Client: The target is UPF0102 protein SAMN05421849_1802, from Rhodobacterales: MGNEMQQTRALRGARAYHSGLAAEDSVARLYERRGYRMVARRWRSRAGEIDLVADDSDELVFVEVKKARSFAAAAERIGRRQMRRIGLAAQDYLENSGRGILTNMRFDVALVDAGGGVQLIENAFEAA

The starting nanobody, numbered sequentially along its chain: EVQLVESGGGLVQAGGSLRLSCVASGITDFEGLMAWYRQPPGNERDWVATILKGKTKYADSVKGRFTVSRDNAKNTLYLQMNSLEPEDTATYYCWDIAYFIWGQGTLVTVSS

The two are predicted to dock like this:
Amino acid sequence: MGNEMQQTRALRGARAYHSGLAAEDSVARLYERRGYRMVARRWRSRAGEIDLVADDSDELVFVEVKKARSFAAAAERIGRRQMRRIGLAAQDYLENSGRGILTNMRFDVALVDAGGGVQLIENAFEAA
Amino acid sequence: EVQLVESGGGLVQAGGSLRLSCVASGITDFEGLMAWYRQPPGNERDWVATILKGKTKYADSVKGRFTVSRDNAKNTLYLQMNSLEPEDTATYYCWDIAYFIWGQGTLVTVSS
């Protein structure tokens, strides 16, 4: 009984974590329902990778997708080293994507739990 | 370690000018993207202007009146504000994308 329950939960968790593309797709659809257009996915630079870039004509949103078994686990803070990598990658995006400097930008974290639920933390990189 | 410190705010009559400074310390590459934001009393923080290397962009509400510039030798970002209006009253913040750091802000009050 305990082993079978444990194995079932592990399989569901592993499928959720293994399916990183599915998590990013779920987040992208959420932004699209809110009126954003996805302008980049898994955009790579020497400084790092940006999971999603969304645009609604008024602002550009750089999105980091965090996957975990629960929102509590996914809510772990992004460290300063990771934030710096994301910031530098966003700067590279702005220089090299042909978009130039945009009027507004923000950085969001999208938390995705094992059940596929999504929670957005807008402006997640603002200084404490 | 990395700090941004704004200065130059104050009380000014409508039509007047102010220059804000943002001095950066602990930054090794001052050519990155930096921006000015402002927060009017009781309102959300609004984007004002961005500079990345030699390129600049401005919010429509300040275009033609405000100029952002940068002195890399002094690690200082400037905001020259001309033809100030009461609607420009706000706390002004500078921001650096690479460190995700804000200054403490400098208050600008524009009286009629």
């Amino acid at each position: 009984m305990g082993n079978e329950m444990q194995q079932t939960r592990a399989l569901r968790g592993a499928r959720a974590y293994h399916s990183g593309l599915a998590a990013e797709d779920s987040v992208a659809r959420l932004y699209e329902r809110r009126g954003y257009r996805m302008v980049a996915r898994r955009w790579r630079s020497r400084a790092g990778e940006i999971d999603l870039v969304a645009d609604d004509s008024d602002e550009l949103v750089f999105v980091e997708v965090k996957k975990a078994r629960s929102f509590a686990a996914a809510a772990e803070r992004i460290g300063r080293r990771q934030m710096r990598r994301i910031g530098l990658a966003a700067q590279d995006y702005l220089e090299n994507s042909g978009r130039g400097i945009l009027t507004n930008m923000r950085f969001d974290v999208a938390l995705v739990d094992a059940g596929g639920g999504v929670q957005l933390i807008e402006n997640a990189f603002e200084a404490a | 370690e990395v700090q941004l410190v704004e200065s130059g705010g104050g009380l000014v009559q409508a039509g007047g000018s102010l220059r804000l400074s943002c001095v950066a310390s602990g930054i090794t590459d001052f050519e990155g993207l930096m921006a000015w934001y402002r927060q009017p009393p009781g309102n959300e923080r609004d984007w004002v202007a961005t500079i990345l290397k030699g390129k600049t962009k401005y919010a429509d509400s300040v275009k033609g009146r405000f100029t952002v510039s940068r002195d890399n030798a002094k690690n200082t970002l400037y905001l020259q504000m001309n033809s100030l209006e009461p609607e420009d009253t706000a706390t002004y913040y500078c921001w650096d994308i690479a460190y995700f750091i804000w200054g403490q802000g400098t208050l600008v009050t524009v009286s009629s």

Consultant: Every structure and change in binding here is a computational prediction, not an observation.

Client: Say we engineer L33V/Y99G into the binder. In CDR1, L33 touches target Q91 and M105, with a backbone hydrogen bond to Q91. In CDR3, Y99 lies against target R84 and hydrogen-bonds to it. Gain, loss, or no real change?

Consultant: A predicted loss, so the starting design stays the parent. V33 keeps the backbone bond but trades target M105 for L94, and G99 makes no lasting contact. Either mutation could be responsible.

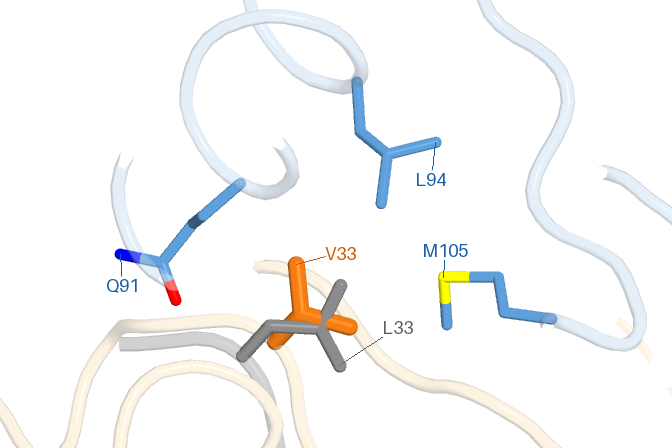
L33V beside target Q91, L94 and M105, with the old side chain gray, the new one orange and target residues blue. Each close-up shows one of several predicted models, with close polar atoms joined by dashes; the text follows the consensus of the predictions, so the two can differ.

Client: Binder I97, in CDR3, rests against target G87, Q91 and F107. What is the expected outcome of I97L relative to the parent?

Consultant: Likely comparable, and the parent stays. Leucine adds target M105, but binder L33 loses its packing against Q91 and binder W95 loses F107. The changes may cancel out.

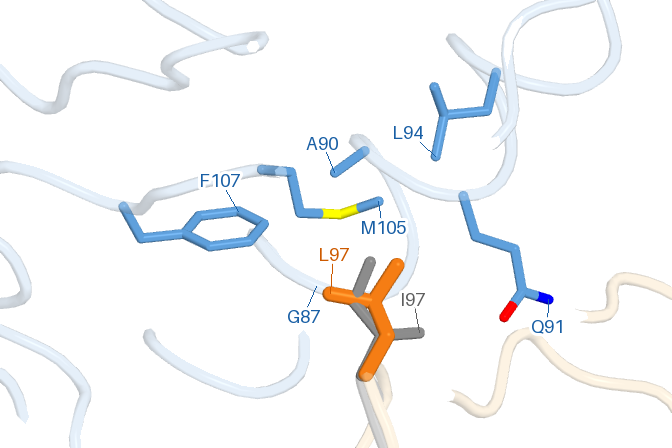
I97L among target G87, Q91, M105 and F107.

Client: Binder L33 meets target Q91 and M105, while L52, in CDR2, meets Q91 and E95. Is L33F/L52F likely to gain or lose affinity?

Consultant: Likely to lose a great deal. The mutant has no reliable predicted placement on the target. Two rings may crowd the helix carrying Q91, but their effects can't be separated.

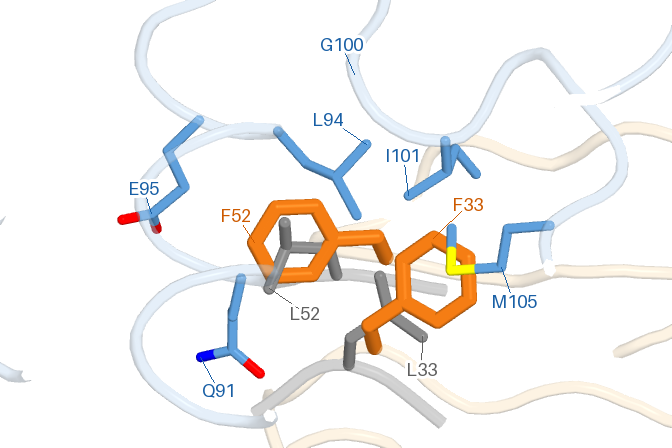
L33F/L52F near target Q91, L94, E95 and M105.

Client: Back to binder I97, against target G87, Q91 and F107. What's the binding outcome of I97M?

Consultant: A predicted reduction. Methionine leaves G87 and reaches target A90, L94 and M105. Meanwhile binder W95 loses M105 and F107, and binder Y99 loses its bond to R84. The longer chain seems to unsettle its neighbours.

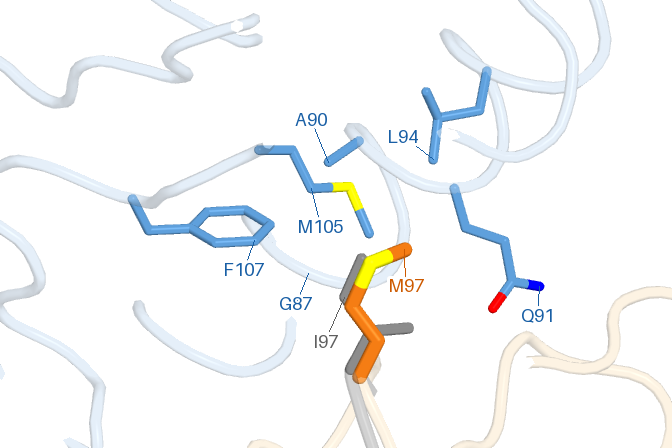
I97M among target A90, Q91, L94, M105 and F107.

Client: Binder F100, in CDR3, nestles among target M83, G87, F107 and F125. Which way does F100Y shift affinity?

Consultant: Downward; affinity likely drops sharply, and no convincing complex emerges. Tyrosine adds only a hydroxyl, which suggests this hydrophobic pocket lacks room or a hydrogen-bond partner for it.

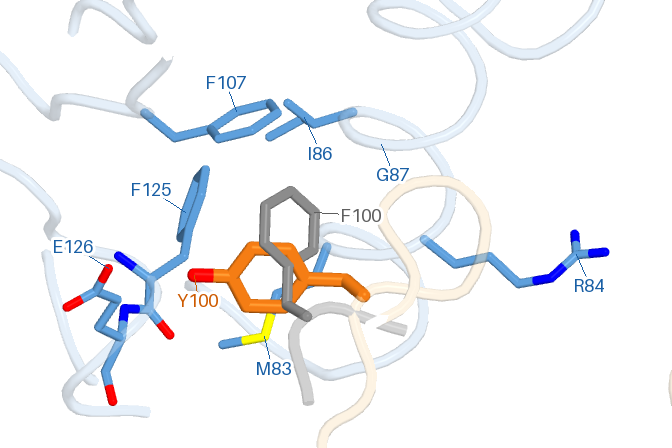
F100Y beside target M83, G87, F107 and F125.

Client: Binder I97 touches target G87, Q91 and F107, and its neighbour A98 touches L88. Would you tag I97L/A98R better, worse or tie?

Consultant: Better, by prediction, so it becomes the parent. L97 adds target A90 and M105, R98 lies along L88 and Q91, and binder T50 picks up L102. Since I97L alone ties, the gain probably comes from arginine or from the pairing. Its long stem can cover helix surface that alanine cannot reach.

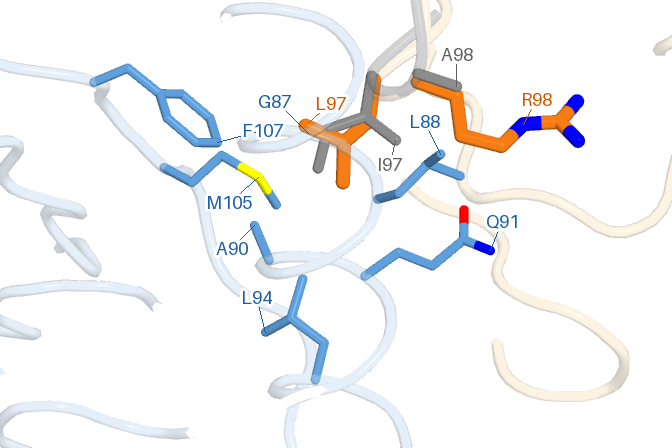
I97L/A98R with target G87, L88, A90, Q91, M105 and F107.

Client: Say we introduce T50L/Y99I. Binder T50, in CDR2, touches target L102, and Y99 leans on and hydrogen-bonds to target R84. Gain, loss, or no real change?

Consultant: A large predicted loss, with no dependable binding arrangement. Leucine may crowd the target's L102 loop, or isoleucine may suit R84 poorly; this pair can't tell us which.

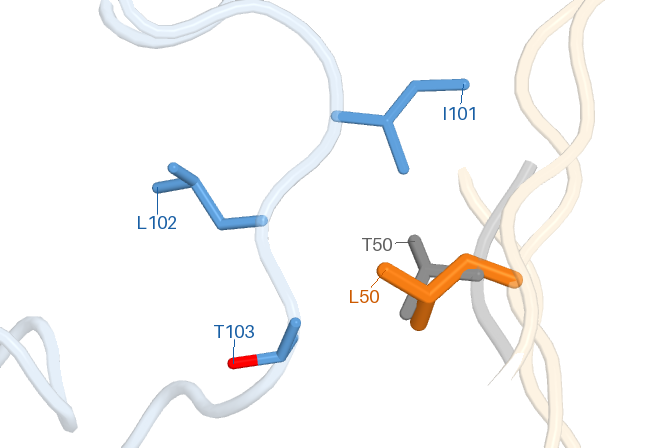
T50L near target I101, L102 and T103.

Client: Binder K57, in CDR2, lies against target I101 and L102. How is K57N expected to compare with the parent?

Consultant: Likely improved, and it is carried forward. N57 still touches L102 and now hydrogen-bonds to its backbone, while binder W102 settles against target E126. A short amide plausibly grips the exposed loop backbone more precisely than a flexible lysine can.

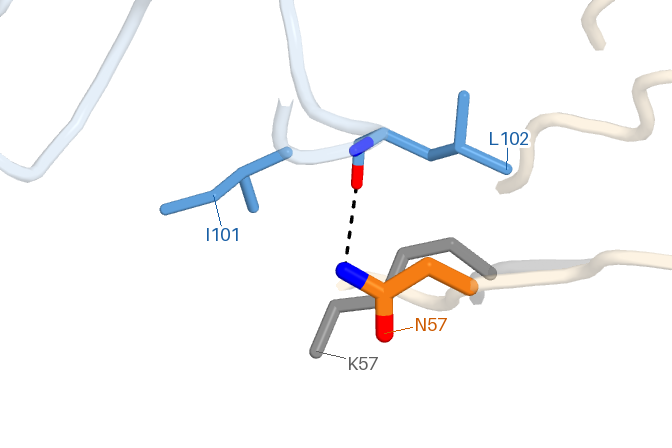
K57N beside target I101 and L102.

Client: Binder L33 now touches target M105 and keeps its backbone bond to Q91. Binder F100 sits among M83, G87, F107 and F125. Does L33W/F100I gain or lose affinity?

Consultant: It likely loses heavily. W33 adds packing against target Q91 and L94 and bonds to the backbone of target G100, while I100 no longer reaches F107. Binder T50 and L52 slide from target L102 to I101. Both a shifted loop and an underfilled pocket could contribute.

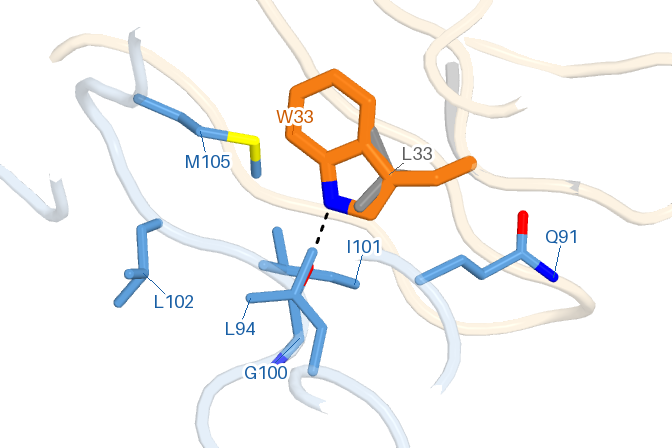
L33W near target Q91, L94, G100 and M105.

Client: What's the outcome of L33W alone, replacing the leucine that meets target M105 and Q91?

Consultant: A large predicted reduction. W33 keeps those partners and adds target L94, but binder T50 again moves from L102 to I101. Binder L52 loses E95, and framework Y37 loses its hydrogen bond to target N104. The bulky ring apparently disturbs the surrounding fit. It is damaging enough by itself that the effect of F100I remains unknown.

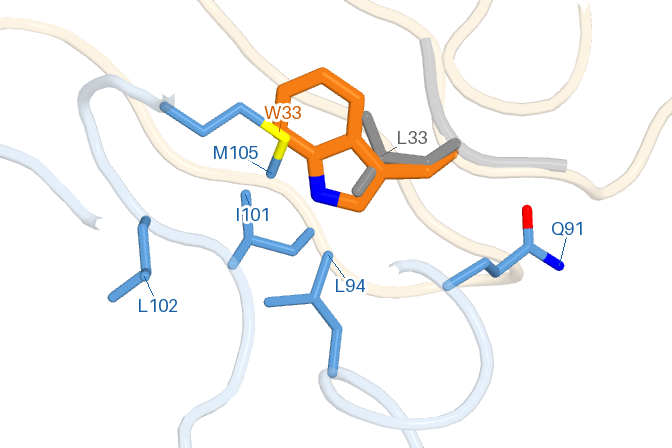
L33W with target Q91, L94, I101, L102 and M105.

Client: In this parent, binder Y99 simply rests against target R84. Which direction does Y99E move affinity?

Consultant: Neither; affinity is likely unchanged, so tyrosine stays. E99 forms a salt bridge with R84 and a backbone hydrogen bond with target R80, while binder L97 loses A90. The charge pair may only repay the lost ring contact and the cost of shedding water.

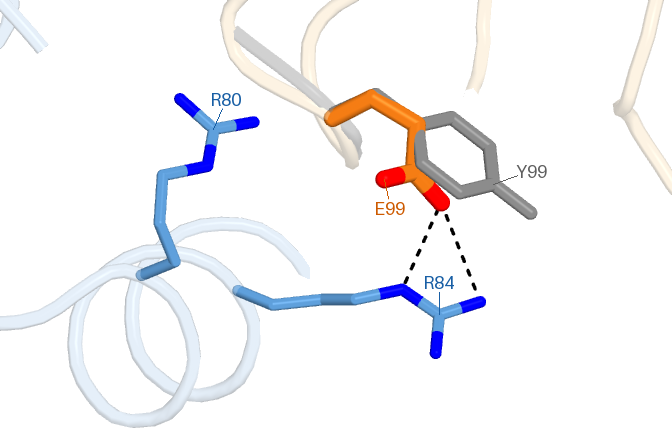
Y99E beside target R80 and R84.

Client: Take binder F100 again, enclosed by target M83, G87, F107 and F125. Is F100S better, worse or a tie?

Consultant: Far worse in the prediction, which finds no trustworthy docking. Small, polar serine would leave the pocket largely empty. Together with the tyrosine result, that suggests both size and nonpolar character matter here.

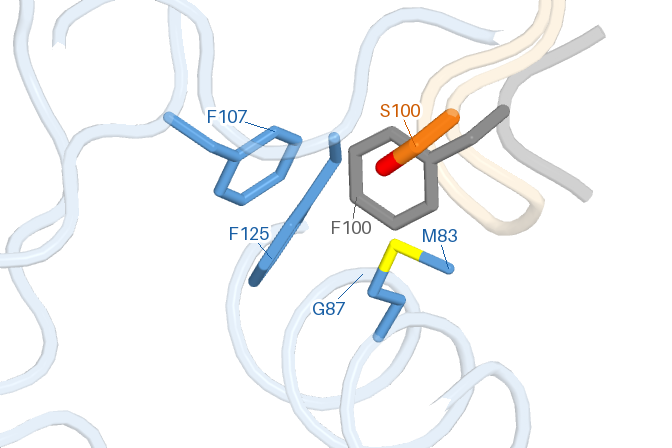
F100S with target M83, G87, F107 and F125.

Client: Say we make G32N/L52N. Binder G32, in CDR1, only grazes target Q91, while L52 now contacts Q91, L94, E95 and L102. Gain, loss, or no real change?

Consultant: A steep predicted loss, and the binding geometry is uncertain. Asparagine at 52 could weaken a hydrophobic link between the target's helix and loop, while replacing glycine could strain CDR1. Neither effect is isolated.

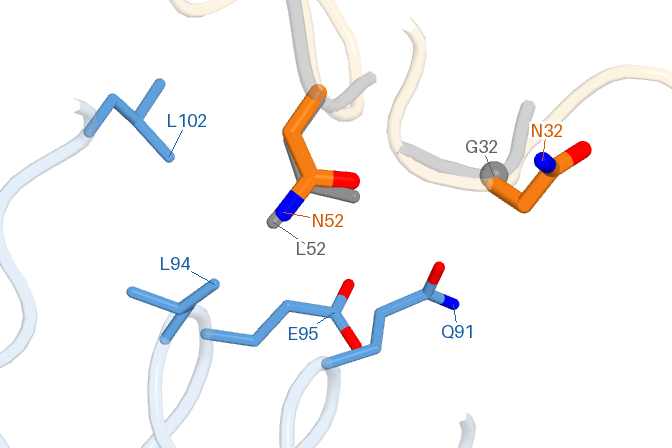
G32N/L52N laid onto the parent's pose, near target Q91, L94, E95 and L102.

Client: Binder K55, in CDR2, just brushes target L102. Binder L97 touches G87, A90, Q91, M105 and F107. What do you expect from K55E/L97I?

Consultant: Likely much impaired. E55 remains peripheral, I97 gives up target A90 and M105, and binder W102 loses its hydrogen bond to E126. Isoleucine and leucine tie in the starting design, so the charge reversal or the changed surroundings may matter. The contacts don't explain so large a drop.

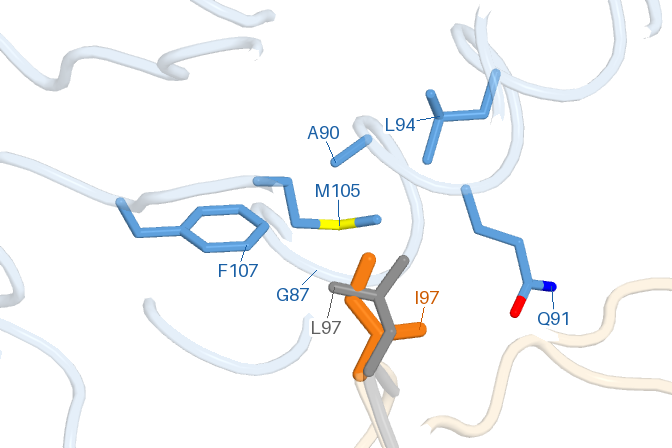
L97I among target G87, A90, Q91, M105 and F107.

Client: Binder T50 touches target L102. Would T50A gain or lose affinity?

Consultant: Likely neither; affinity probably holds, and the parent keeps threonine. Alanine still reaches L102, so a small side chain seems sufficient and the hydroxyl dispensable.

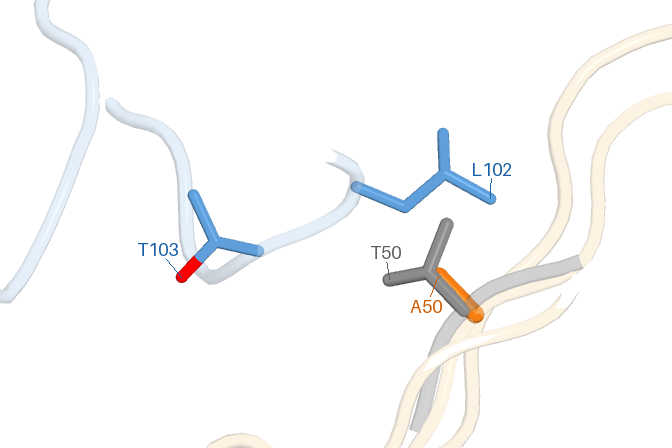
T50A beside target L102 and T103.

Client: Binder L52 spans target Q91, L94, E95 and L102. What's the binding outcome of L52V?

Consultant: A large predicted reduction. Valine lets go of those residues and touches only target I101, which binder N57 also engages. It is still hydrophobic, but probably too short to bridge the helix and loop as leucine does.

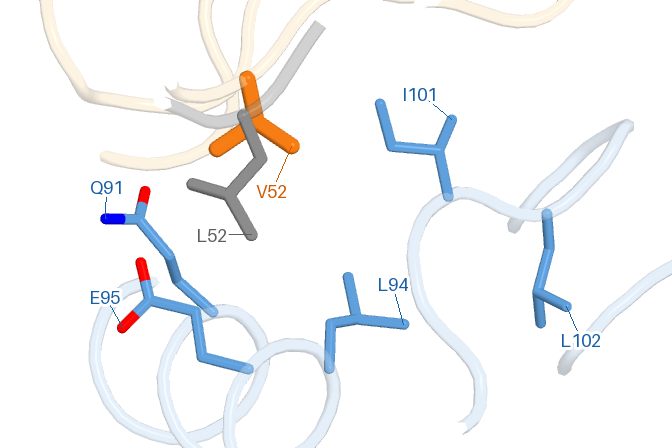
L52V near target Q91, L94, E95, I101 and L102.

Client: Binder N57 touches target L102 and bonds to its backbone. Binder R98 lies along L88 and Q91, with its own backbone bonded to R84. Which way does N57K/R98Q shift affinity?

Consultant: Downward; affinity likely drops. K57 touches target L102 and T103 without the hydrogen bond. Q98 keeps L88 and bonds to Q91 but loses R84, and binder W102 leaves E126. Undoing K57N could account for the decline, so glutamine's own effect is unclear.

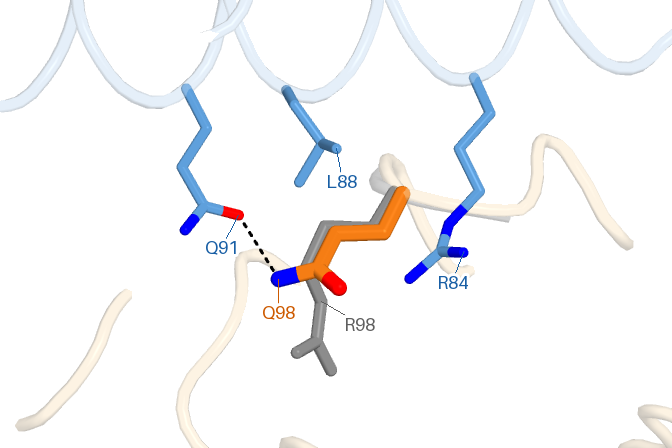
R98Q with target R84, L88 and Q91.

Client: Binder L33 meets target M105 and Q91, and Y99 rests against R84. Which tag fits L33I/Y99V: better, worse or tie?

Consultant: Worse, by a wide predicted margin. I33 adds packing against target Q91 and L94, but V99 hardly reaches R84. Binder L97 loses A90, and binder W102 loses its bond to E126. Both new side chains branch close to the backbone and may fit awkwardly, though neither can be singled out.

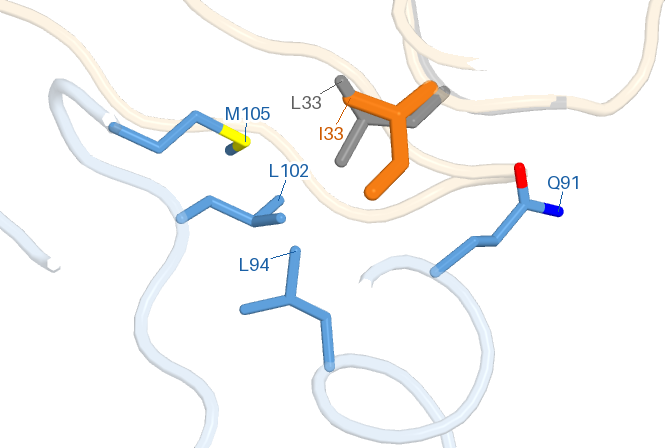
L33I near target Q91, L94, L102 and M105.

Client: Say we engineer L97Q, replacing the binder leucine that contacts target G87, A90, Q91, M105 and F107. Gain, loss, or no real change?

Consultant: A predicted loss. Glutamine bonds to the G87 backbone and still touches F107, but gives up A90, Q91 and M105. The new bond apparently can't make up for the lost nonpolar packing.

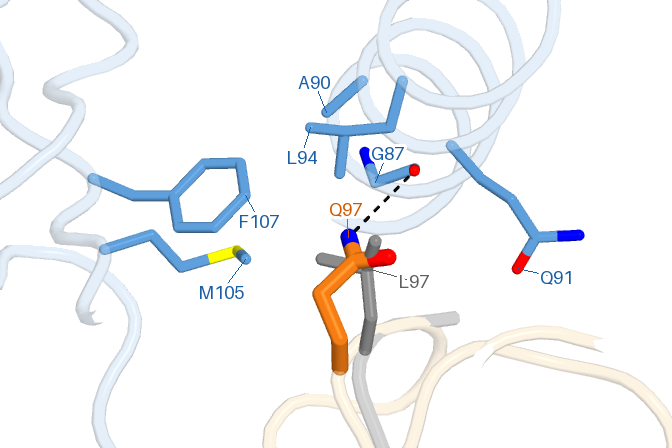
L97Q among target G87, A90, Q91, M105 and F107.

Client: Which design comes out best overall?

Consultant: The one carrying K57N/I97L/A98R. It is predicted to bind far better than the start, with a confidently modelled interface.

Its sequence: EVQLVESGGGLVQAGGSLRLSCVASGITDFEGLMAWYRQPPGNERDWVATILKGKTNYADSVKGRFTVSRDNAKNTLYLQMNSLEPEDTATYYCWDLRYFIWGQGTLVTVSS

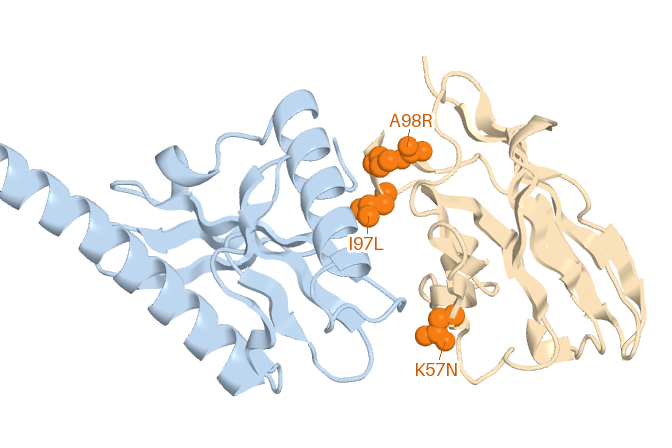
The whole final complex, with the target pale blue, the binder pale orange and the side chains that differ from the start as orange spheres.

Client: What does this target want from a binder?

Consultant: The predictions favor a closely fitted hydrophobic core. That means phenylalanine at binder position 100, among target M83, G87, F107 and F125, and leucine at 97, between the helix and the strand bearing M105 and F107. They also favor leucine at 33, against target M105, and at 52, bridging the helix to L102.

Around that core, they favor asparagine at binder 57 for the target's L102 backbone and, alongside L97, arginine at 98 along L88 and Q91. Binder 50 accepts threonine or alanine, and 99 accepts tyrosine or glutamate opposite target R84. The model also has salt bridges from binder K53 to target E95 and from R45 to E126, with binder Y37, W47, W95 and W102 in support, though no mutant probes these.

The predictions argue against tyrosine or serine at binder 100, tryptophan at 33, valine at 52, and methionine or glutamine at 97. Mutations made only in pairs are harder to judge. Added contacts are no guarantee: here the predictions favor side chains that fill their own space while leaving their neighbours' contacts largely intact.